Target, ribosome-binding factor A from bacteria: MDNFQFKRSDRVAQQIQDIISNIIATKVIVQGLGLATITKVKTSQNLRFSRIYLSFMGNSIVPEELIILMNRNVKEYRFHLGKELQIKYVPQIKFYHDNTFEEMEKISNLINKSKTDGTNAD
Starting design, a 75-residue minibinder: QKKKDEKATKESYKKLNSLFREAIKLSRELKSSKSGNKKSQRKLPKSIKKIFQRLKKAFQKFLKRIKKARKKKSQ

Predicted starting complex, target first:
């Protein structure tokens, strides 16, 4: 057997990641949202709850507010999950902010600003 | 009909998202600091800087393409 148990929760988590990523892609195109990507999905073993972690780029709205908005629209996301998942009960979902990219982008900008401040026109 | 356009747009977004995920992966590795190298923190690795620049440019190009497609529809 491999080191990672083939848990049904991990398989469902991957399916949730794929489905939600497609929905996010559509929303970026239609609503002019910035880039958002799922960094991790944790689904409970009983398949009743999934935590979805997101990173953001290029949004005028701060990530904290984007997460609030996405959590207000959970019914829409669960509707799409119900259409594609082959399980009786669609998990409750909640979106969380993963700020790893924003922290590194901030560090990157500070370093570049001190070195190339005279030439950068961002 | 419109499925071809939607599929092509989603594929373009998937490529952009792949760059974004790679940038996040590199950021996570640097933040963990498993190597504990203080000198590397002063110099951001060129691979991370390159990916950030590629991601920013790819995203702007993607947005311009969507804007052109929408302007074409308004004819």
């Amino acid at each position: 057997m491999d080191n990672f148990q083939f848990k049904r929760s991990d398989r469902v988590a991957q399916q949730i990641q794929d489905i939600i990523s497609n929905i996010i892609a559509t929303k970026v195109i239609v609503q002019g949202l910035g880039l958002a990507t799922i960094t991790k999905v944790k689904t409970s073993q009983n398949l009743r709850f999934s935590r979805i972690y997101l990173s953001f780029m290029g949004n005028s709205i701060v990530p904290e507010e984007l997460i609030i908005l996405m959590n207000r629209n959970v019914k829409e996301y669960r509707f799409h999950l119900g259409k594609e998942l082959q399980i009786k009960y669609v998990p409750q979902i909640k979106f969380y902010h993963d700020n790893t990219f924003e922290e590194m982008e901030k560090i990157s900008n500070l370093i570049n600003k001190s070195k190339t401040d005279g030439t950068n026109a961002d | 009909q419109k499925k071809k356009d939607e599929k092509a747009t989603k594929e373009s977004y998937k490529k952009l998202n792949s760059l974004f995920r790679e940038a996040i992966k590199l950021s996570r590795e640097l933040k963990s600091s498993k190597s504990g190298n203080k000198k590397s923190q002063r110099k951001l690795p060129k691979s991370i800087k390159k990916i950030f620049q590629r991601l920013k440019k790819a995203f702007q190009k993607f947005l311009k393409r969507i804007k052109k497609a929408r302007k074409k529809k308004s004819q």
Every structure and every binding effect described here is a computed prediction; none has been measured.

What happens if the binder gives up a charge on helix 1 and gains one on helix 2, through R28->G + L55->D? The pair is predicted to diminish binding, so the starting design remains the incumbent. Before the change, R28 forms a salt bridge with the target's D98, and L55 packs against the target's M57 and F101. Glycine has no side chain to pair with D98, and aspartate puts a charge where the surroundings are greasy, which probably explains the loss. The model gives no reliable placement for either new residue.

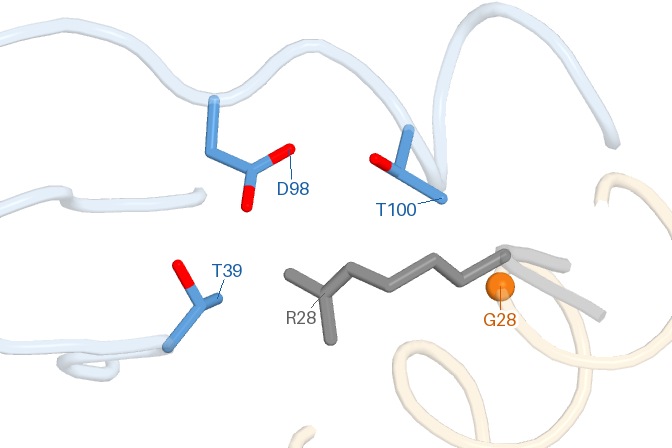
R28->G, with the target's T39, D98 and T100; the old side chain is gray, the new one orange and the target's residues blue. These views use one predicted model apiece and draw its polar contacts as dashes; only those that persist from model to model count as bonds in the text.

How does the design respond when two phenylalanines, one on each helix, are replaced by F20->L + F52->S? It underperforms the incumbent in silico and is set aside. F20 reaches the target's L35, T37, S55, F56, M57 and F101, while F52 packs on F101, M104, E105 and S108. Serine is small and polar, so it likely cannot replace the hydrophobic surface of F52. The share owed to F20->L is unknown, and the new contacts are too uncertain to read.

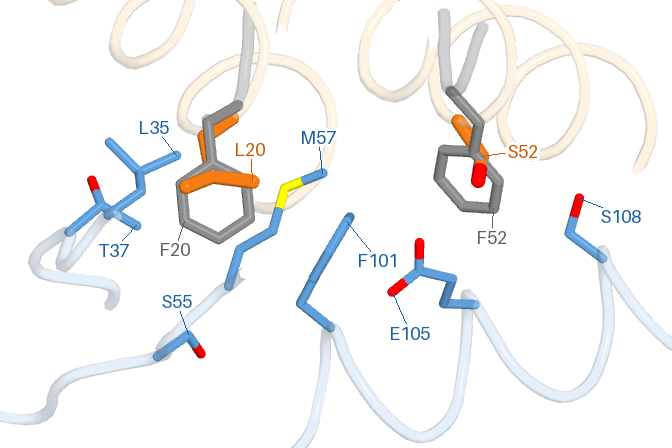
F20->L + F52->S, with the target's L35, T37, S55, M57, F101, E105 and S108.

Does F20->L fare differently in other company, as F20->L + R28->N + K49->E? Predicted affinity falls again, and the incumbent stays. F20 loses its aromatic ring, and R28 loses the positive charge that pairs with the target's D98. Asparagine is neutral, so a missing salt bridge is a plausible part of the cost. K49, on helix 2, only grazes the target's N112 to begin with. The modelled pose of the variant is not dependable enough to show what replaces these contacts.

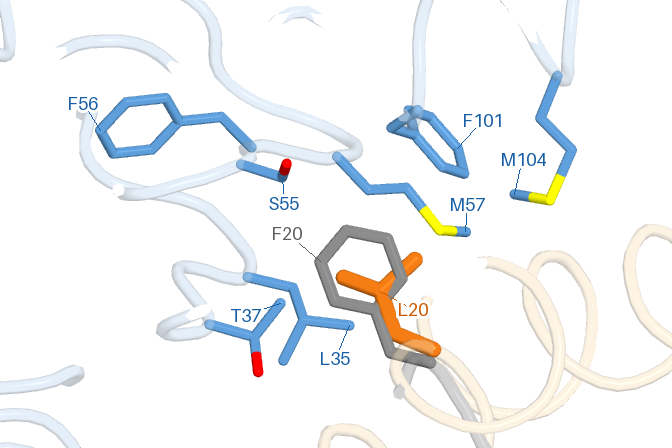
F20->L, with the target's L35, T37, S55, F56, M57, F101 and M104.

Can the loop and the start of helix 2 be rearranged with L44->I + F52->I + K56->E? The trio is predicted to be neutral, and the incumbent is kept. I44 picks up the target's M104, I107 and S108, which L44 does not hold steadily. I52, however, gives up F101, M104, E105 and S108 for L110 alone, and the unchanged I66 loses I29. Residue 56 makes only slight contact with M57 either way. Gains in the loop may offset losses on the helix.

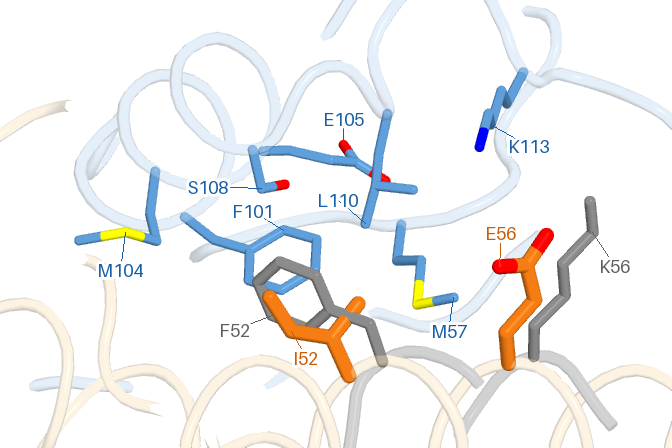
F52->I + K56->E, with the target's M57, F101, M104, E105, S108, L110 and K113.

What if two polar groups on helix 1 become purely hydrophobic, through Y13->L + N17->M? This round is predicted to be damaging, and the incumbent survives. Y13 packs on the target's A25, V28 and L35 and hydrogen-bonds to the backbone of A36; N17 hydrogen-bonds to T37. Leucine and methionine side chains cannot make such hydrogen bonds, a likely reason for the drop. The new arrangement itself is not confidently modelled.

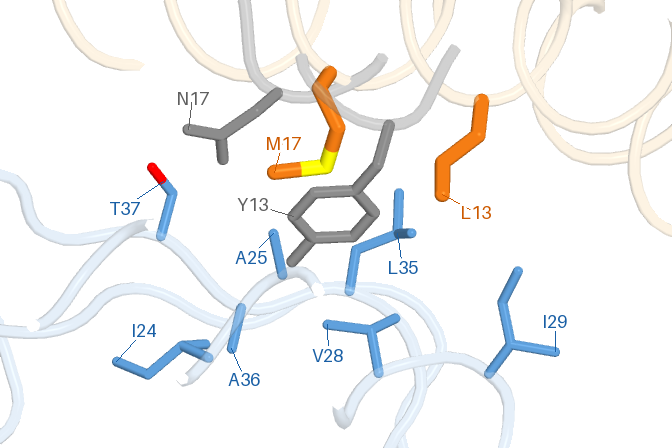
Y13->L + N17->M, with the target's I24, A25, V28, I29, L35, A36 and T37.

Would a larger aromatic residue suit the far end of helix 1, in the set Q1->S + S27->Y + N37->A? The set is predicted to boost binding and becomes the new incumbent. S27 touches only the target's M104, whereas Y27 packs on T100, M104 and I107. The unchanged I24 also gains T100, though L30 loses M104. Residues 1 and 37 have no steady contact before or after, so the broader surface of tyrosine is the likeliest contributor, though no variant isolates it.

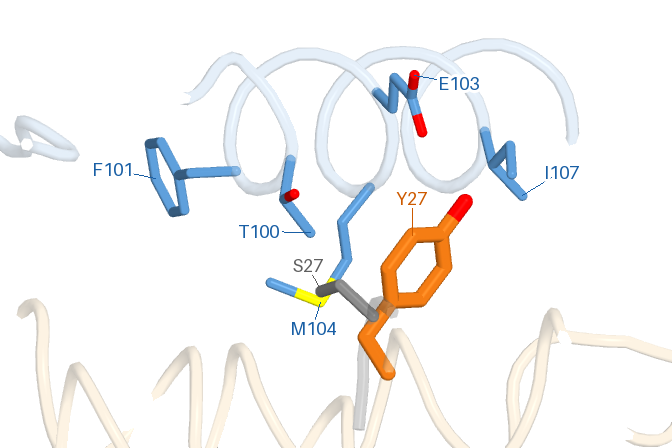
S27->Y, with the target's T100, F101, E103, M104 and I107.

Could the tyrosine move one turn along the helix, with Y27->I + K31->Y + L55->E? Predicted affinity falls, so the incumbent holds. I27 keeps the target's T100 and M104 but loses I107, which Y31 now covers. In exchange, K31's salt bridge with E103 disappears. On helix 2, L55 packs on L35 and M57, while E55 only brushes M57. Losing one charge pair and placing another charge beside hydrophobic residues probably outweighs the contact Y31 gains.

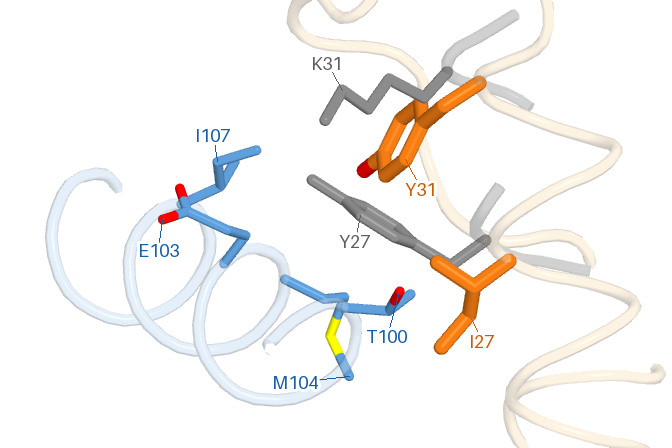
Y27->I + K31->Y, with the target's T100, E103, M104 and I107.

Is a small polar side chain enough at position 27, as in Y27->N + K49->Q? The double substitution is predicted to be deleterious, and the incumbent carries on. N27 retains the target's M104 but drops T100 and I107. R28 is unchanged, yet its salt bridge with D98 is also lost. K49 barely meets S108, and Q49 has no steady contact. Asparagine's smaller, more polar side chain likely covers this hydrophobic patch poorly.

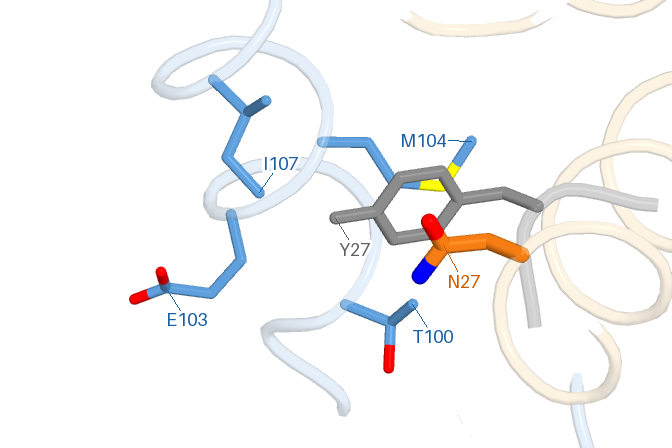
Y27->N, with the target's T100, E103, M104 and I107.

What does helix 1 make of three substitutions spread along it, T9->K + I24->T + Y27->H? Together they underperform in silico, leaving the incumbent in place. T9 packs on the target's I29, I24 on T39 and T100, and Y27 on T100, M104 and I107. Threonine is less greasy than isoleucine, and histidine is more polar than tyrosine, so weaker hydrophobic packing is a reasonable suspicion. The model does not settle where the new side chains go.

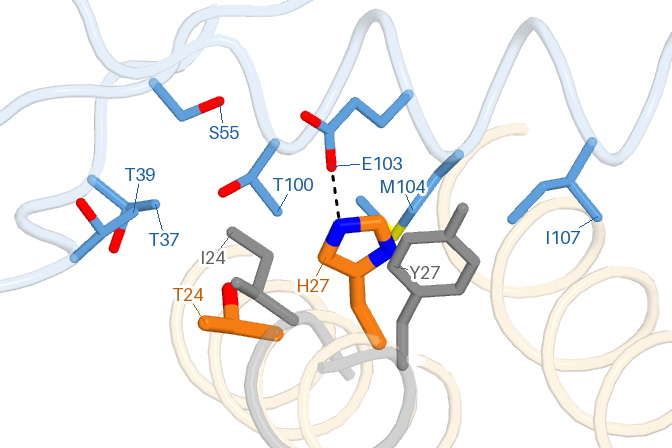
I24->T + Y27->H, with the target's T37, T39, S55, T100, E103, M104 and I107.

Can the middle of helix 1 take new chemistry, with N17->H + R21->I + L55->V? The combination is predicted to be strongly deleterious, and the incumbent stays. N17 packs on and hydrogen-bonds to the target's T37, R21 hydrogen-bonds to the backbone of I38, and L55 packs on L35 and M57. Isoleucine's side chain cannot hydrogen-bond, so losing R21's link is a probable cost. No trustworthy new contacts emerge.

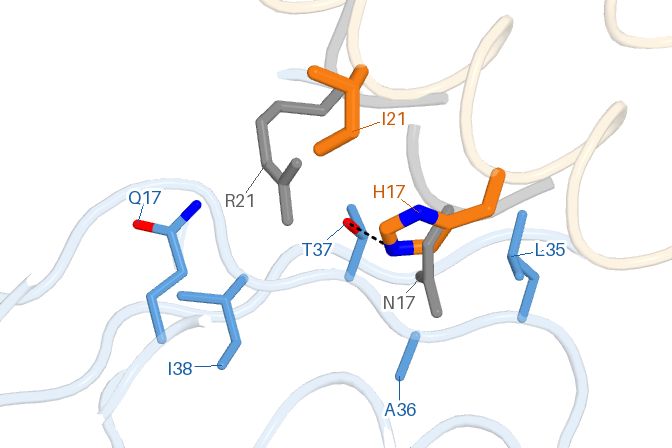
N17->H + R21->I, with the target's Q17, L35, A36, T37 and I38.

What if the large ring at position 20 shrinks to a branched side chain, in F20->V + K49->L + A69->L? This trio is predicted to be beneficial and becomes the incumbent. V20 itself keeps only the target's T37 and F101, losing L35, S55, F56 and M57. Elsewhere, L44 gains M104 and I107, and L55 gains F101. Residues 49 and 69 have no steady contact afterward. A slimmer residue 20 may let its neighbors settle closer, but the contacts do not prove it.

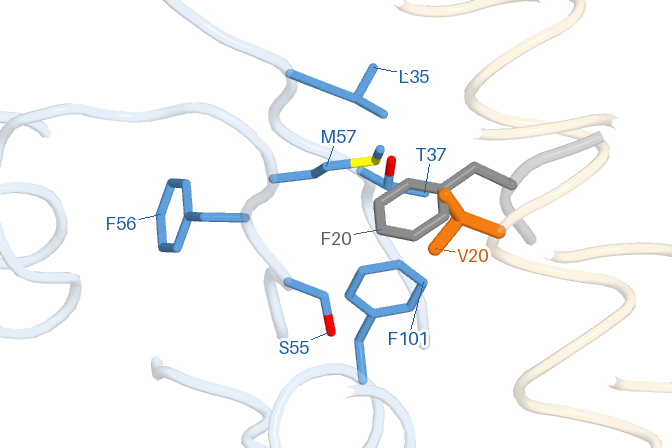
F20->V, with the target's L35, T37, S55, F56, M57 and F101.

How does reversing a charge on helix 1 play out alongside two helix 2 changes, R28->E + L49->F + Q60->E? Predicted affinity falls sharply, and the incumbent is retained. R28 holds a salt bridge with the target's D98; glutamate would set negative against negative, the most likely source of trouble. L49 and Q60 have no steady target contact beforehand, and the variant's own pose is unclear.

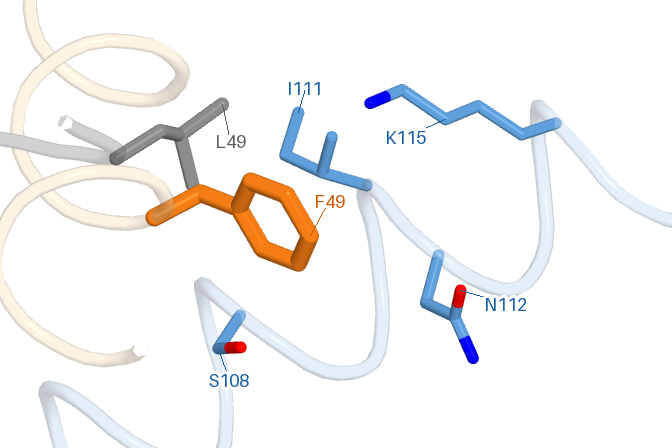
L49->F, with the target's S108, I111, N112 and K115.

Can position 13 carry a negative charge while position 21 loses a positive one, in Y13->E + R21->M? The pair is predicted to be highly damaging, so the incumbent remains. Y13 packs on the target's A25, V28 and L35 and hydrogen-bonds to the backbone of A36. R21 packs on T37 and hydrogen-bonds to S21 and the backbone of I38. Methionine cannot replace those hydrogen bonds, and glutamate adds charge near hydrophobic residues, so both may contribute. The new contacts are unresolved.

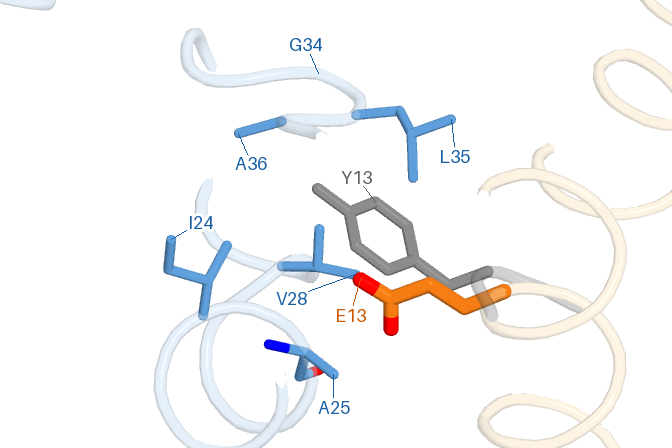
Y13->E, with the target's I24, A25, V28, G34, L35 and A36.

What about a small, uncharged polar residue at position 13, in Y13->N + K15->V? The pair outperforms in silico and becomes the new incumbent. N13 keeps the target's A25 and hydrogen-bonds to the backbone of S21, giving up V28, L35 and the A36 link. Nearby, E6 gains a salt bridge with K27 and packs on T26, as does T9. There are losses too: K10's hydrogen bond to T26, F62's packing on V28, and R70's hydrogen bond to the backbone of Q31. Residue 15 has no steady contact either way. The new charge pair plausibly helps.

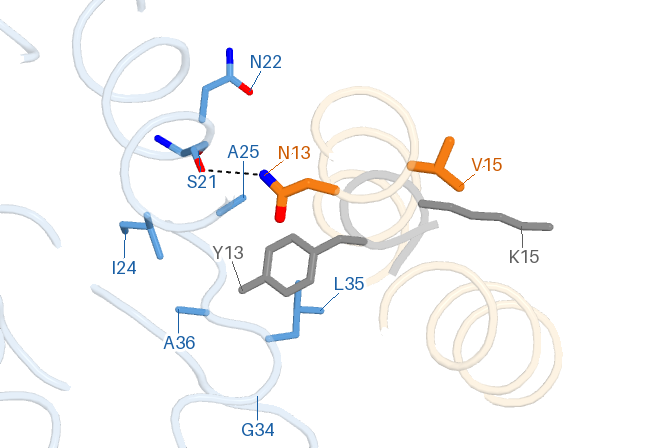
Y13->N + K15->V, with the target's S21, N22, I24, A25, G34, L35 and A36.

Do the loop and the second half of helix 2 tolerate R42->P + F62->I + R70->M? They are predicted to be severely damaging together, and the incumbent stands. F62 packs on the target's L35, while R42 only skims I107 and R70 skims I29, V30 and Q31. These modest contacts do not fully explain so large a drop. Proline's rigid backbone may disturb the loop, but the unreliable pose leaves that open.

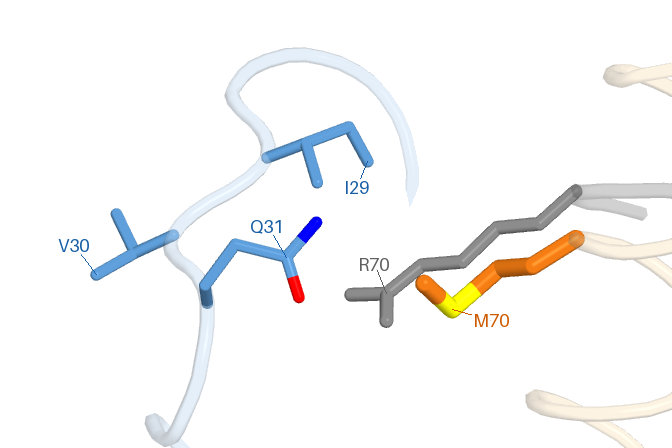
R70->M, laid onto the earlier design's pose, with the target's I29, V30 and Q31.

What if one side chain shrinks while another gains a hydroxyl across the helix pair, as L16->A + F62->Y? Predicted affinity rises, and this version becomes the incumbent. A16 still packs on the target's L35, and Y62 holds L35 while adding A25. The unchanged I66 also gains A25, and L69 gains T26, although I48 loses M104. Broader contact from helix 2 is the probable benefit, with the two substitutions' shares unresolved.

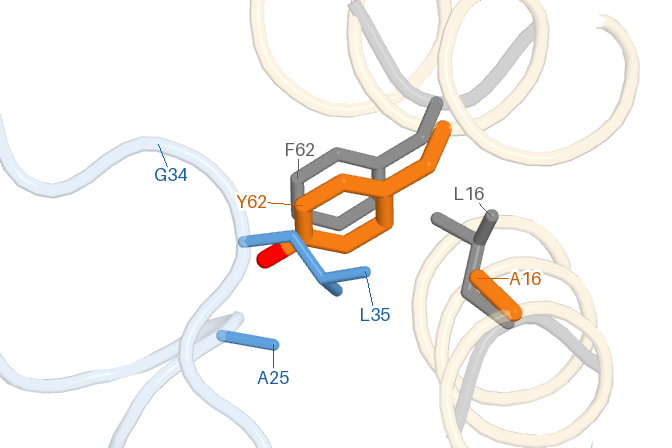
L16->A + F62->Y, with the target's A25, G34 and L35.

Can more polar chemistry enter the core of the interface, with E6->D + L55->K + F59->Q? The trio is predicted to be strongly deleterious, and the incumbent is unchanged. E6 pairs with the target's K27, L55 packs on M57 and F101, and F59 packs on L35, M57 and G58. Lysine and glutamine are poor matches for such hydrophobic neighbors, a likely reason for the fall. Aspartate keeps the charge of E6 but is shorter, and its fate is not confidently modelled.

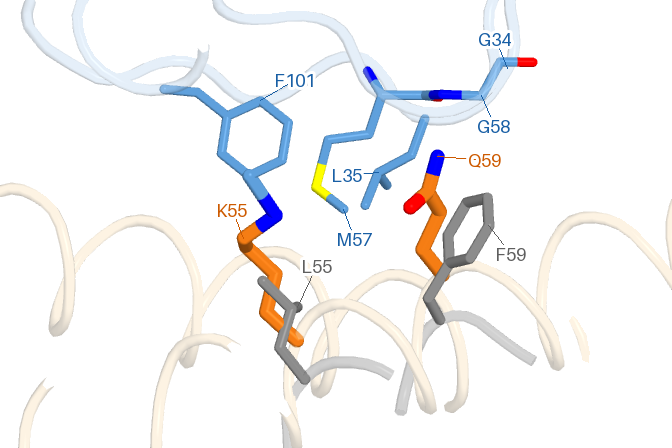
L55->K + F59->Q, with the target's G34, L35, M57, G58 and F101.

The overall best is the design carrying L16->A + F62->Y on top of the earlier accepted substitutions, and its predicted binding is far better than the starting design's: SKKKDEKATKESNKVANSLVREAIKLYRELKSSKSGAKKSQRKLPKSILKIFQRLKKAFQKYLKRIKKLRKKKSQ

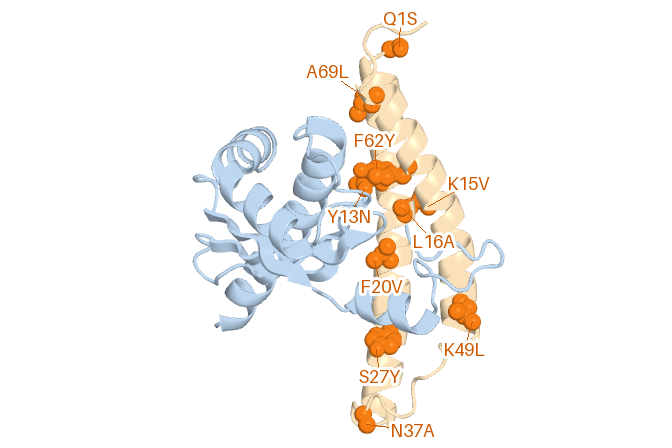
The whole final complex, with the target pale blue, the binder pale orange and the side chains that differ from the start as orange spheres.

What does this target want from a binder? The predictions favor two helices that combine a greasy center with well-placed polar groups. Since every round joins several substitutions, these lessons are leanings, not proofs.

On helix 2, positions 55 and 59 want hydrophobic side chains against the target's L35, M57, G58 and F101. Every round that puts a charge at 55 loses, and so does the one with valine. Position 52 also favors a hydrophobic residue: the round with serine loses, while the one with isoleucine breaks even. At 62, an aromatic residue looks best, with tyrosine in the final design.

On helix 1, position 27 favors tyrosine over isoleucine, asparagine or histidine, facing T100, M104 and I107. R28 should stay positive for D98, and K31 pairs with E103. N17 and R21 are best left able to hydrogen-bond around T37 and I38. Position 13 accepts asparagine, while the rounds bringing leucine or glutamate there fail. Position 20 is subtler: valine appears in a winning set and leucine in two losing ones, so size alone does not decide it. Near the start of the helix, E6 offers a useful partner for K27.

Avoid charges against the hydrophobic patch, negative charge opposite D98, and the loss of polar groups that already have a partner.